Changing an antibody Fv against a MarR family regulator

The target is a DNA-binding MarR family transcriptional regulator from Actinomycetes.

Target sequence: MVARGPDPTTERGDPSGARVLTEVVTRLRRALRTSIRSDDRWESLPMARVEVLLALREHQSVRVGELATLLQLAANTMSGLVQALVETGLVTRRSDPTDRRVALVGLTGAGRTQLADWERAHQQRIGDALGRLPAAEQATIREALPALDRLVEHLANPDTEVDG

Starting Fv, numbered sequentially along each chain: VH: QVQLQQSGAELARPGASVKLSCKASGYDFTDNDINWVKQRTGQGLEWIGEIETENGKTYYNEKFKGKATLTADKSSSTAYMQLSSLTSEDSAVYFCTRDDPLGFFFDDSFAYWGQGTLVTVSA VL: QAVVTQESALTTSPGETVTLTCRSSTGAVAAFYEVNWVQEKPDHLFTGLIGGFLGRFPGVPARFSGSLIGDKAALTITGAQTEDEAIYFCALSSNKSSVFGGGTKLTVL

In silico complex, binder last:
């Protein structure tokens, strides 16, 4: 049955639509994971390290404690992960100029390049899969992207109104 | 709550095959992958392999290729492991274990465990 | 395939801090492997303790913590309890495979 609502931004409690969206996003995540696992180039880069690199791209210079909070890890655990990435040449670690007891973390040029290569490979896999869809479905997905972006903003900031 | 209920003990002769089952409940079966692990009496653990429950793709320890075959049945929420050409070396307790999601791109292995299935191979 | 090495046995007392280690024959654990820690209690009762980000799985007591120290992984129990007497396995995982260590028998006297 197709329900007609007056305005999606004022509609609440659509369990069927929320359930379907959740299921599709979950399956998409798992499909992307399988695609990564099929690529031998990334076998030696643990996925936990990829998550750290992604966080550092979004935050140019980050205190280890802040990075630990972003990834929901204990500070001493984060220090070990950072040190491993420093030893592989992907991450820098330096003293905070305002408090030399605090370490700042950022990507190296090699870290940025490796993350960019990783992202490009995934964009290619997504692009190939998208290209196999009928043209109308490709257009439908593209038109939905701004709305999905606003949905992400609402999930990240549940108390904040998001401009439409 | 997540539960993995494994089939009962198996007594088999050398050269036979057995098929072990691992029935999942408390979650949507295709949301998480299943690993299989072997433990011989008084010894450590050996990873046998993993099956991605959504698509049936498998990954095997080289030692167990040709010995173990992993399958999954979405309609019954059950993962299976068949052990072929049994020898006394296959006598062990076998566990299924489910991952748990962590981050966007990966799952943590070995989060939840079944109770184990004893396989005894004797003449 | 990597050989994963753990202490075969350790003894501690209630209230003490004990650290178990996990090493790979192929080099630094920290750089190239996801690390999991698993507890086995009597009658084949397995429980996941520590996940791939070295955080605790839900329901695991706060006294358990995972870390990376040099080329090894470590499991620390801060304030060991008698119920912590168990066998502890580490597992080192790549994208396509996992390898378990031999396990550490922890005795709490």
């Amino acid at each position: 049955m197709v329900a007609r609502g007056p305005d999606p931004t004022t509609e609440r409690g659509d369990p069927s639509g929320a359930r379907v969206l959740t299921e599709v996003v979950t399956r998409l995540r798992r499909a992307l994971r399988t695609s990564i696992r099929s690529d031998d180039r990334w076998e030696s880069l643990p996925m936990a390290r990829v998550e750290v690199l992604l966080a550092l791209r979004e935050h140019q210079s980050v205190r280890v404690g802040e990075l630990a909070t972003l990834l929901q890890l204990a500070a001493n655990t984060m220090s070990g992960l950072v040190q491993a990435l420093v030893e592989t040449g992907l991450v820098t670690r330096r003293s905070d100029p305002t408090d030399r007891r605090v370490a700042l973390v950022g990507l190296t040029g090699a870290g940025r390049t490796q993350l960019a290569d990783w992202e490009r490979a995934h964009q290619q896999r997504i692009g190939d899969a998208l290209g196999r869809l009928p043209a109308a479905e490709q257009a439908t997905i593209r038109e939905a992207l701004p709305a999905l972006d606003r949905l992400v903003e609402h999930l990240a900031n549940p108390d904040t109104e998001v401009d439409g | 709550q997540v539960q993995l209920q494994q089939s009962g003990a198996e007594l088999a002769r050398p050269g036979a095959s057995v098929k072990l089952s691992c029935k999942a409940s408390g979650y949507d079966f295709t949301d998480n992958d299943i690993n299989w692990v072997k433990q011989r009496t008084g010894q450590g653990l050996e990873w046998i392999g993993e099956i991605e429950t959504e698509n049936g793709k498998t990954y095997y320890n080289e030692k167990f290729k040709g010995k173990a075959t992993l399958t999954a049945d979405k309609s019954s929420s059950t993962a299976y492991m068949q052990l072929s050409s049994l020898t006394s070396e296959d006598s062990a307790v076998y566990f299924c274990t489910r991952d748990d999601p962590l981050g966007f791109f990966f799952d943590d292995s070995f989060a939840y465990w079944g109770q184990g299935t004893l396989v005894t191979v004797s003449a | 395939q990597a050989v994963v090495t753990q202490e075969s046995a350790l003894t501690t007392s209630p209230g003490e801090t004990v650290t178990l280690t996990c090493r790979s024959s192929t080099g630094a654990v920290a750089a190239f492997y996801e690390v999991n820690w698993v507890q086995e209690k009597p009658d084949h009762l397995f429980t996941g303790l520590i996940g791939g980000f070295l955080g605790r799985f839900p329901g695991v007591p706060a006294r358990f913590s995972g870390s990376l120290i040099g080329d090894k992984a470590a499991l620390t129990i801060t304030g060991a309890q008698t119920e912590d007497e168990a066998i502890y396995f580490c597992a080192l995982s790549s994208n396509k495979s996992s390898v378990f260590g031999g396990g550490t028998k922890l005795t709490v006297l």

Every structure and outcome here comes from computational prediction, with nothing measured at the bench.

Mutant 1. We begin with heavy-chain D31W/G103Y, which is predicted to be neutral against our template, the starting design. In CDR-H1, tryptophan keeps the backbone hydrogen bond to target R30 and adds packing on target T22, E23 and T26. In CDR-H3, tyrosine reaches the target's L71 backbone. But neighbouring loop residues lose contacts with target R29, E51 and L54, perhaps cancelling those gains.

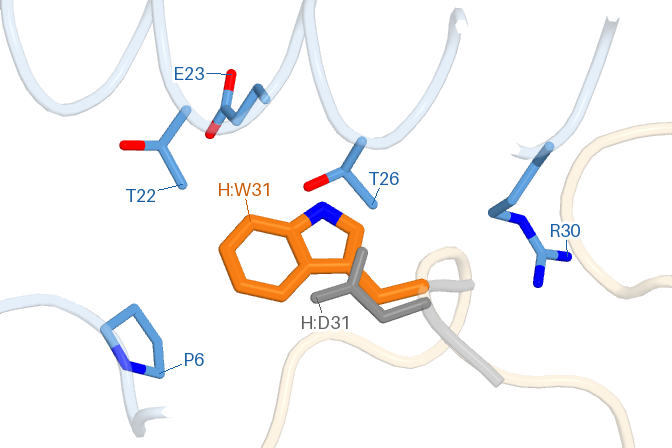
Heavy-chain D31W near target T22, E23, T26 and R30, with the old side chain gray, the new one orange and target residues blue. Throughout, dashed lines are the polar contacts of just the one model drawn; the description keeps to bonds found in a majority of the models.

Mutant 2. Heavy-chain E54L/K57R/G103P with light-chain E34A is expected to hurt. Heavy-chain position 54 trades a salt bridge with target R27 for packing on R30, position 57 loses its hydrogen bond to target S38, and the proline only grazes the target. Light-chain E34 hydrogen bonds to the backbone of target M47 and A48, which an alanine side chain cannot do. The pose shifts, plausibly because these polar anchors are gone.

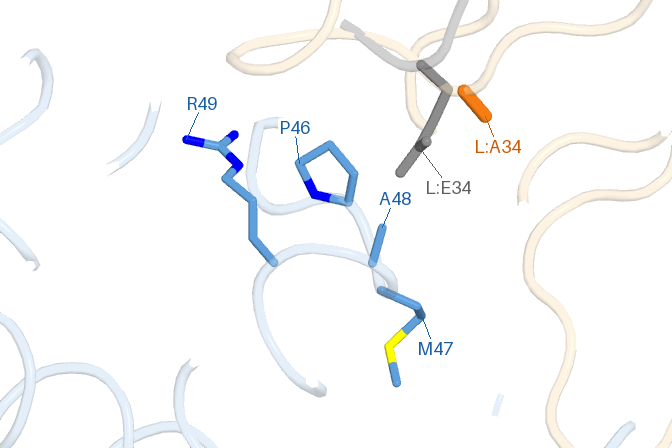
Light-chain E34A beside target P46, M47, A48 and R49.

Mutant 3. For heavy-chain D33V/F104V/F105Y with light-chain K96F, the prediction is strongly deleterious. No reliable pose emerges, so consider what the template has. Heavy-chain D33 pairs with target R30 and R33, and light-chain K96 with target D40. Heavy-chain F104 lies against target R29 and L32, and F105 against target I36, M47, L54 and W118. Removing charge pairs while disturbing this largely hydrophobic contact may simply be too much.

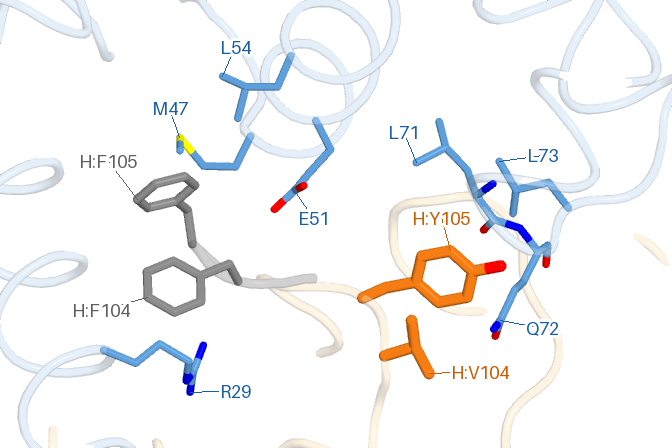
Heavy-chain F105Y/F104V, laid onto the template's pose, near target R29, M47, E51 and L54.

Mutant 4. Heavy-chain Y59W/D107E with light-chain Y33D/F53W is expected to leave affinity about the same. Both tryptophans cover more surface: the heavy-chain one adds target S38, and the light-chain one adds target R49, L71 and L81. Light-chain D33 rests on target P46. However, heavy-chain E107 keeps the salt bridge to target R29 but drops the one to R33, and CDR-H3 loses backbone hydrogen bonds, possibly offsetting the extra packing.

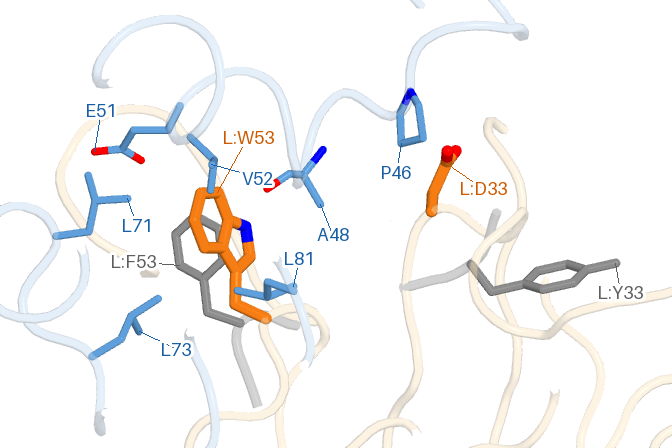
Light-chain F53W/Y33D among target P46, A48, E51, L71, L73 and L81.

Mutant 5. We expect heavy-chain E50W/D107Q to reduce affinity. The template's acids form salt bridges, position 50 with target R33 and R37, and position 107 with target R29 and R33. Tryptophan only packs on R37, while glutamine hydrogen bonds to and lies along R33. Heavy-chain E52 loses its bridge to R33 too, so this arginine-rich helix may be left short of countercharge.

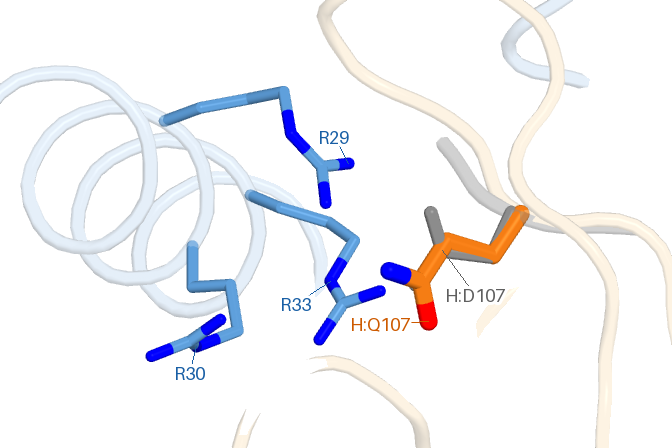
Heavy-chain D107Q beside target R29, R30 and R33.

Mutant 6. Heavy-chain F104W with light-chain F32V/Y33E/N95W is expected to hurt badly, and the resulting pose is unreliable. In the template, light-chain F32 rests on target S44, Y33 brushes target P46 and R49, and N95 sits against target R37, W42 and E43. Tryptophan could crowd that last site, or the space around heavy-chain position 104, but we cannot separate the changes.

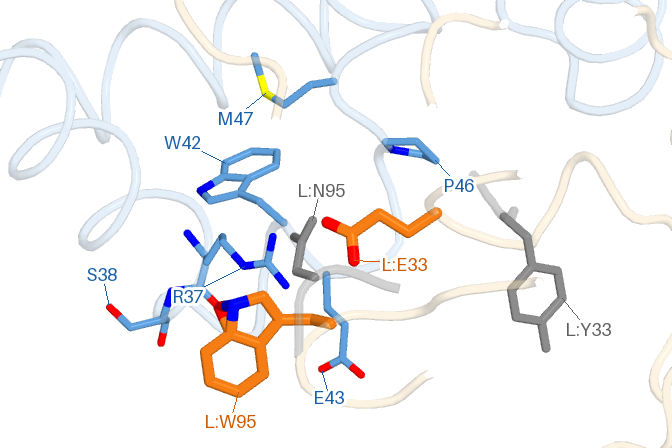
Light-chain N95W/Y33E near target R37, W42, E43 and P46.

Mutant 7. Heavy-chain K57N with light-chain A30Y is predicted to be neutral. The shorter asparagine gives up the hydrogen bond to target S38. The CDR-L1 tyrosine packs on target A84, as alanine does, but loses the backbone hydrogen bond to target R49. These peripheral bonds appear dispensable, and we still have our original template.

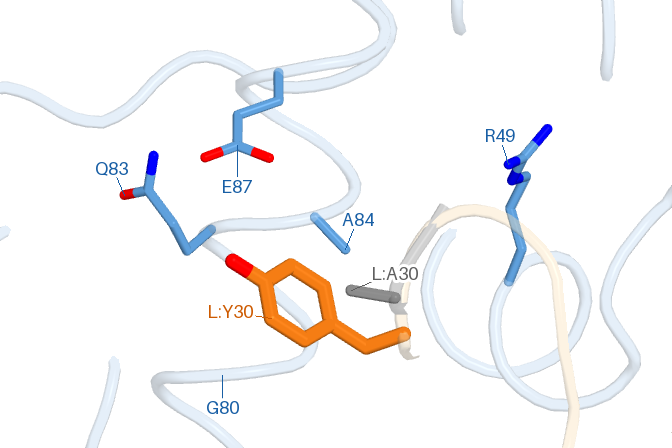
Light-chain A30Y near target R49, G80, A84 and E87.

Mutant 8. Heavy-chain D31N/E54N/F106V/D107N is predicted to be beneficial and becomes the template. N31 keeps its backbone bond to target R30 and adds packing on T26. In CDR-H2, N54 exchanges the salt bridge with target R27 for hydrogen bonding and packing with R30. V106 retains only the packing on target M47, and N107 gives up the bridges to target R29 and R33. Notice that salt bridges disappear, yet the prediction improves. The new fit around R30 may help, but the contacts do not fully explain it.

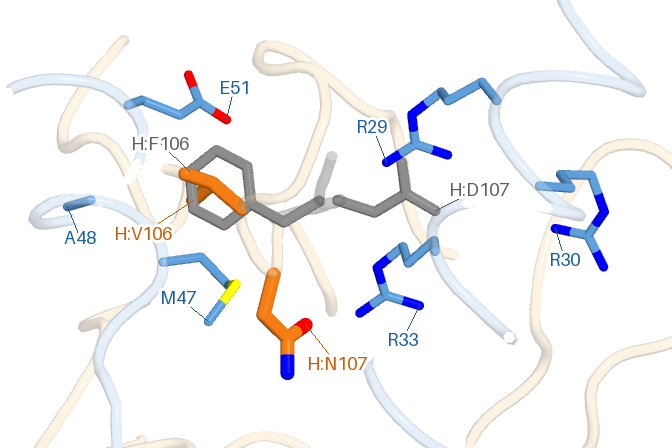
Heavy-chain F106V/D107N near target R29, R33, M47 and A48.

Mutant 9. Light-chain F32M/N95L is expected to enhance affinity, so we carry both changes forward. Methionine, like the phenylalanine it replaces, only skims target S44 and P46. In CDR-L3, leucine gives up asparagine's hydrogen bond to the target's W42 backbone, keeps the backbone bond to R37, and nestles against target I36, R37, W42 and E43. Heavy-chain F105 also reaches target H122. Burying leucine against these nonpolar surfaces is the likeliest explanation, although it is never tested alone.

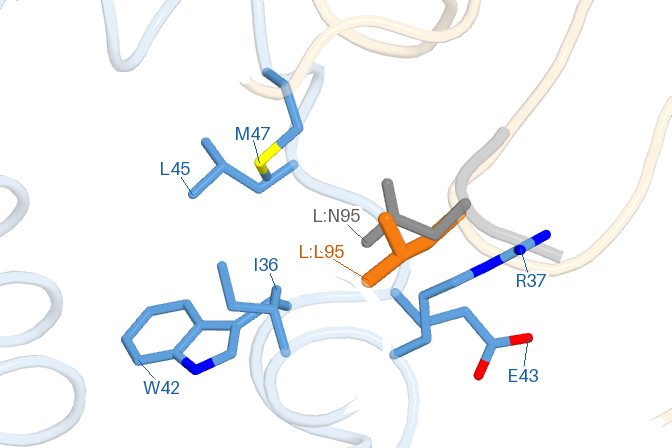
Light-chain N95L among target I36, R37, W42 and E43.

Mutant 10. Heavy-chain N55I/N107D is predicted to be deleterious. Position 55 has only a glancing contact with target T34 before and after. Aspartate turns asparagine's faint contact with target R33 into a salt bridge, while heavy-chain F105 loses target H122. Charged groups pay to shed their water, so the bridge may bring little net gain, though the isoleucine could equally be responsible.

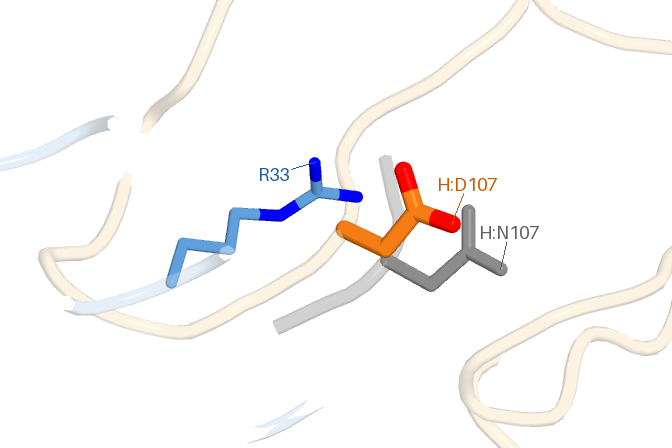
Heavy-chain N107D beside target R33.

Mutant 11. Heavy-chain L102F/F104L is expected to help, and gives us a new template. Position 102 goes from no lasting contact to brushing target R29, E51 and L71. Leucine at 104 keeps the backbone bonds to target R29 and E51, but packs on E51 instead of R29 and L32. Heavy-chain V106 and N107 now hydrogen bond to R29, and F105 packs on E51, although the light chain lets go of target T77. CDR-H3 seems to seat better as a whole.

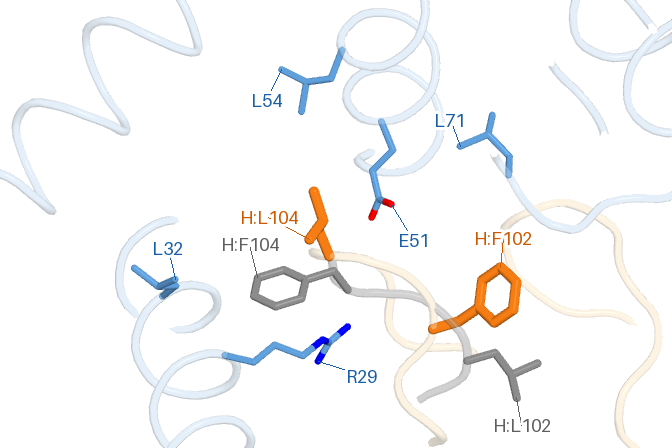
Heavy-chain F104L/L102F near target R29, L32, E51 and L71.

Mutant 12. Heavy-chain N31Q/N32S/G103Y/L104R is expected to reduce affinity sharply. Q31 loses the backbone bond to target R30 and packs on T26, while position 32 remains marginal. Positions 103 and 104 both lose their backbone bonds to target R29, and 104 also loses its hold on E51. Heavy-chain F105 comes away from target R33, I36 and E51. Added bulk and a positive charge near R29 may unseat the loop.

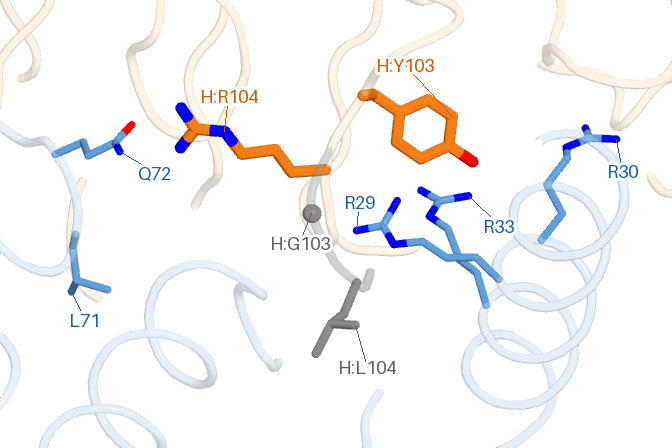
Heavy-chain L104R/G103Y near target R29, L71 and Q72, with the template laid onto the new pose.

Mutant 13. Heavy-chain N32L/D33L/E50Q with light-chain L95I is predicted to be highly deleterious, and yields no trustworthy pose. In the template, heavy-chain N32 barely meets the target, but D33 pairs with target R30, R33 and R37, and E50 with R37. Neutralizing both acids is the obvious suspect. Isoleucine, branching closer to the backbone, might also fit poorly where leucine meets target I36 and W42.

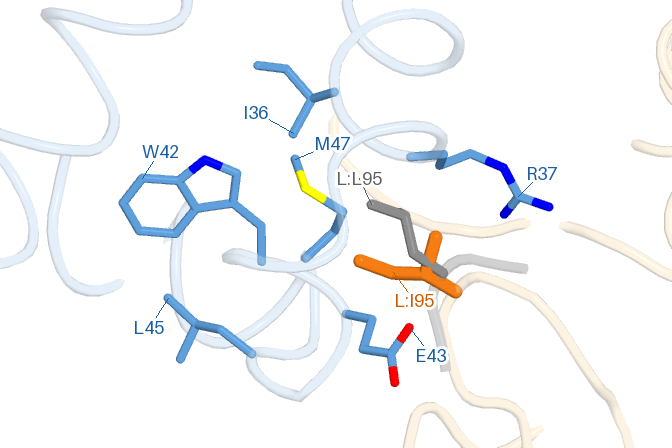
Light-chain L95I among target I36, R37, W42 and E43.

Mutant 14. Heavy-chain N32Q with light-chain A30Y is expected to hurt. Position 32 gains a backbone bond to target R30, and tyrosine packs on target A84, which alanine only grazes. Meanwhile light-chain L68 loses A84 and light-chain S94 loses target E43. The same tyrosine appears in neutral mutant 7, so the cost may come from the glutamine or the changed template; the contacts leave this open.

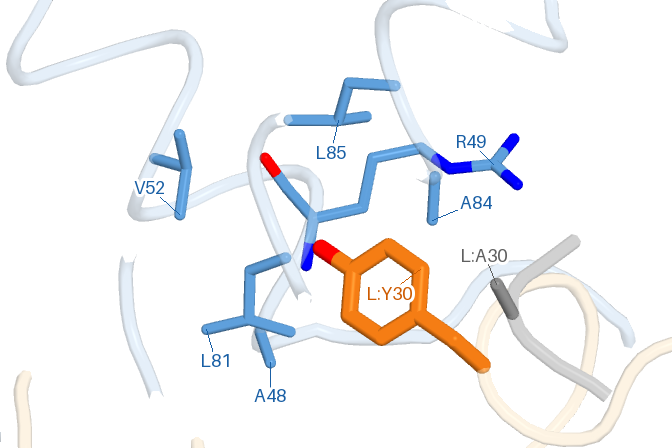
Light-chain A30Y near target R49, L81, A84 and L85.

Mutant 15. We expect heavy-chain N54D/G103F to reduce affinity. Aspartate converts the hydrogen bond with target R30 into a salt bridge. Phenylalanine, however, loses glycine's backbone bond to target R29 and only brushes E51 and L71. Heavy-chain V106 also loses its bond to R29, and L104 and F105 stop packing on E51. Since tyrosine at 103 is tolerated in mutant 1, the need for glycine, if any, may be specific to the remodelled loop.

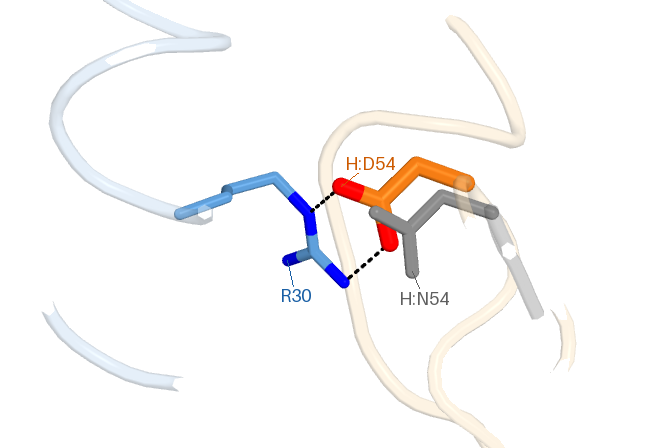
Heavy-chain N54D beside target R30.

The best design is therefore mutant 11, with a confidently modelled interface and far better predicted binding than the start. It carries heavy-chain D31N/E54N/L102F/F104L/F106V/D107N and light-chain F32M/N95L.

Final sequence: VH: QVQLQQSGAELARPGASVKLSCKASGYDFTNNDINWVKQRTGQGLEWIGEIETNNGKTYYNEKFKGKATLTADKSSSTAYMQLSSLTSEDSAVYFCTRDDPFGLFVNDSFAYWGQGTLVTVSA VL: QAVVTQESALTTSPGETVTLTCRSSTGAVAAMYEVNWVQEKPDHLFTGLIGGFLGRFPGVPARFSGSLIGDKAALTITGAQTEDEAIYFCALSSLKSSVFGGGTKLTVL

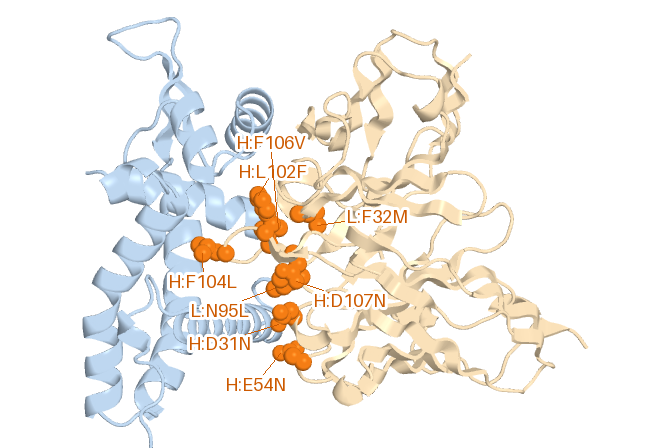
The final complex, with the target pale blue, the binder pale orange and side chains that differ from the start as orange spheres.

So what does this target want, remembering that every change comes in combination? The predictions favor acids at heavy-chain 33, 50 and 52, facing the target's R30, R33 and R37, and lysine at light-chain 96 opposite target D40. At heavy-chain 31, 54 and 107, they favor neutral asparagine.

They also favor well-fitted hydrophobic side chains: heavy-chain F105 against target I36, M47, W118 and H122, light-chain L95 against target I36 and W42, and light-chain F53 on target A48 and L73. In CDR-H3, heavy-chain G103, L104 and V106 present their backbone to target R29, with L104 also holding E51, while light-chain E34 grips the target's M47 and A48 backbone.

On these predictions, avoid stripping the central acids, crowding heavy-chain 103 and 104 in the final loop, or assuming that a bigger ring or another salt bridge must help.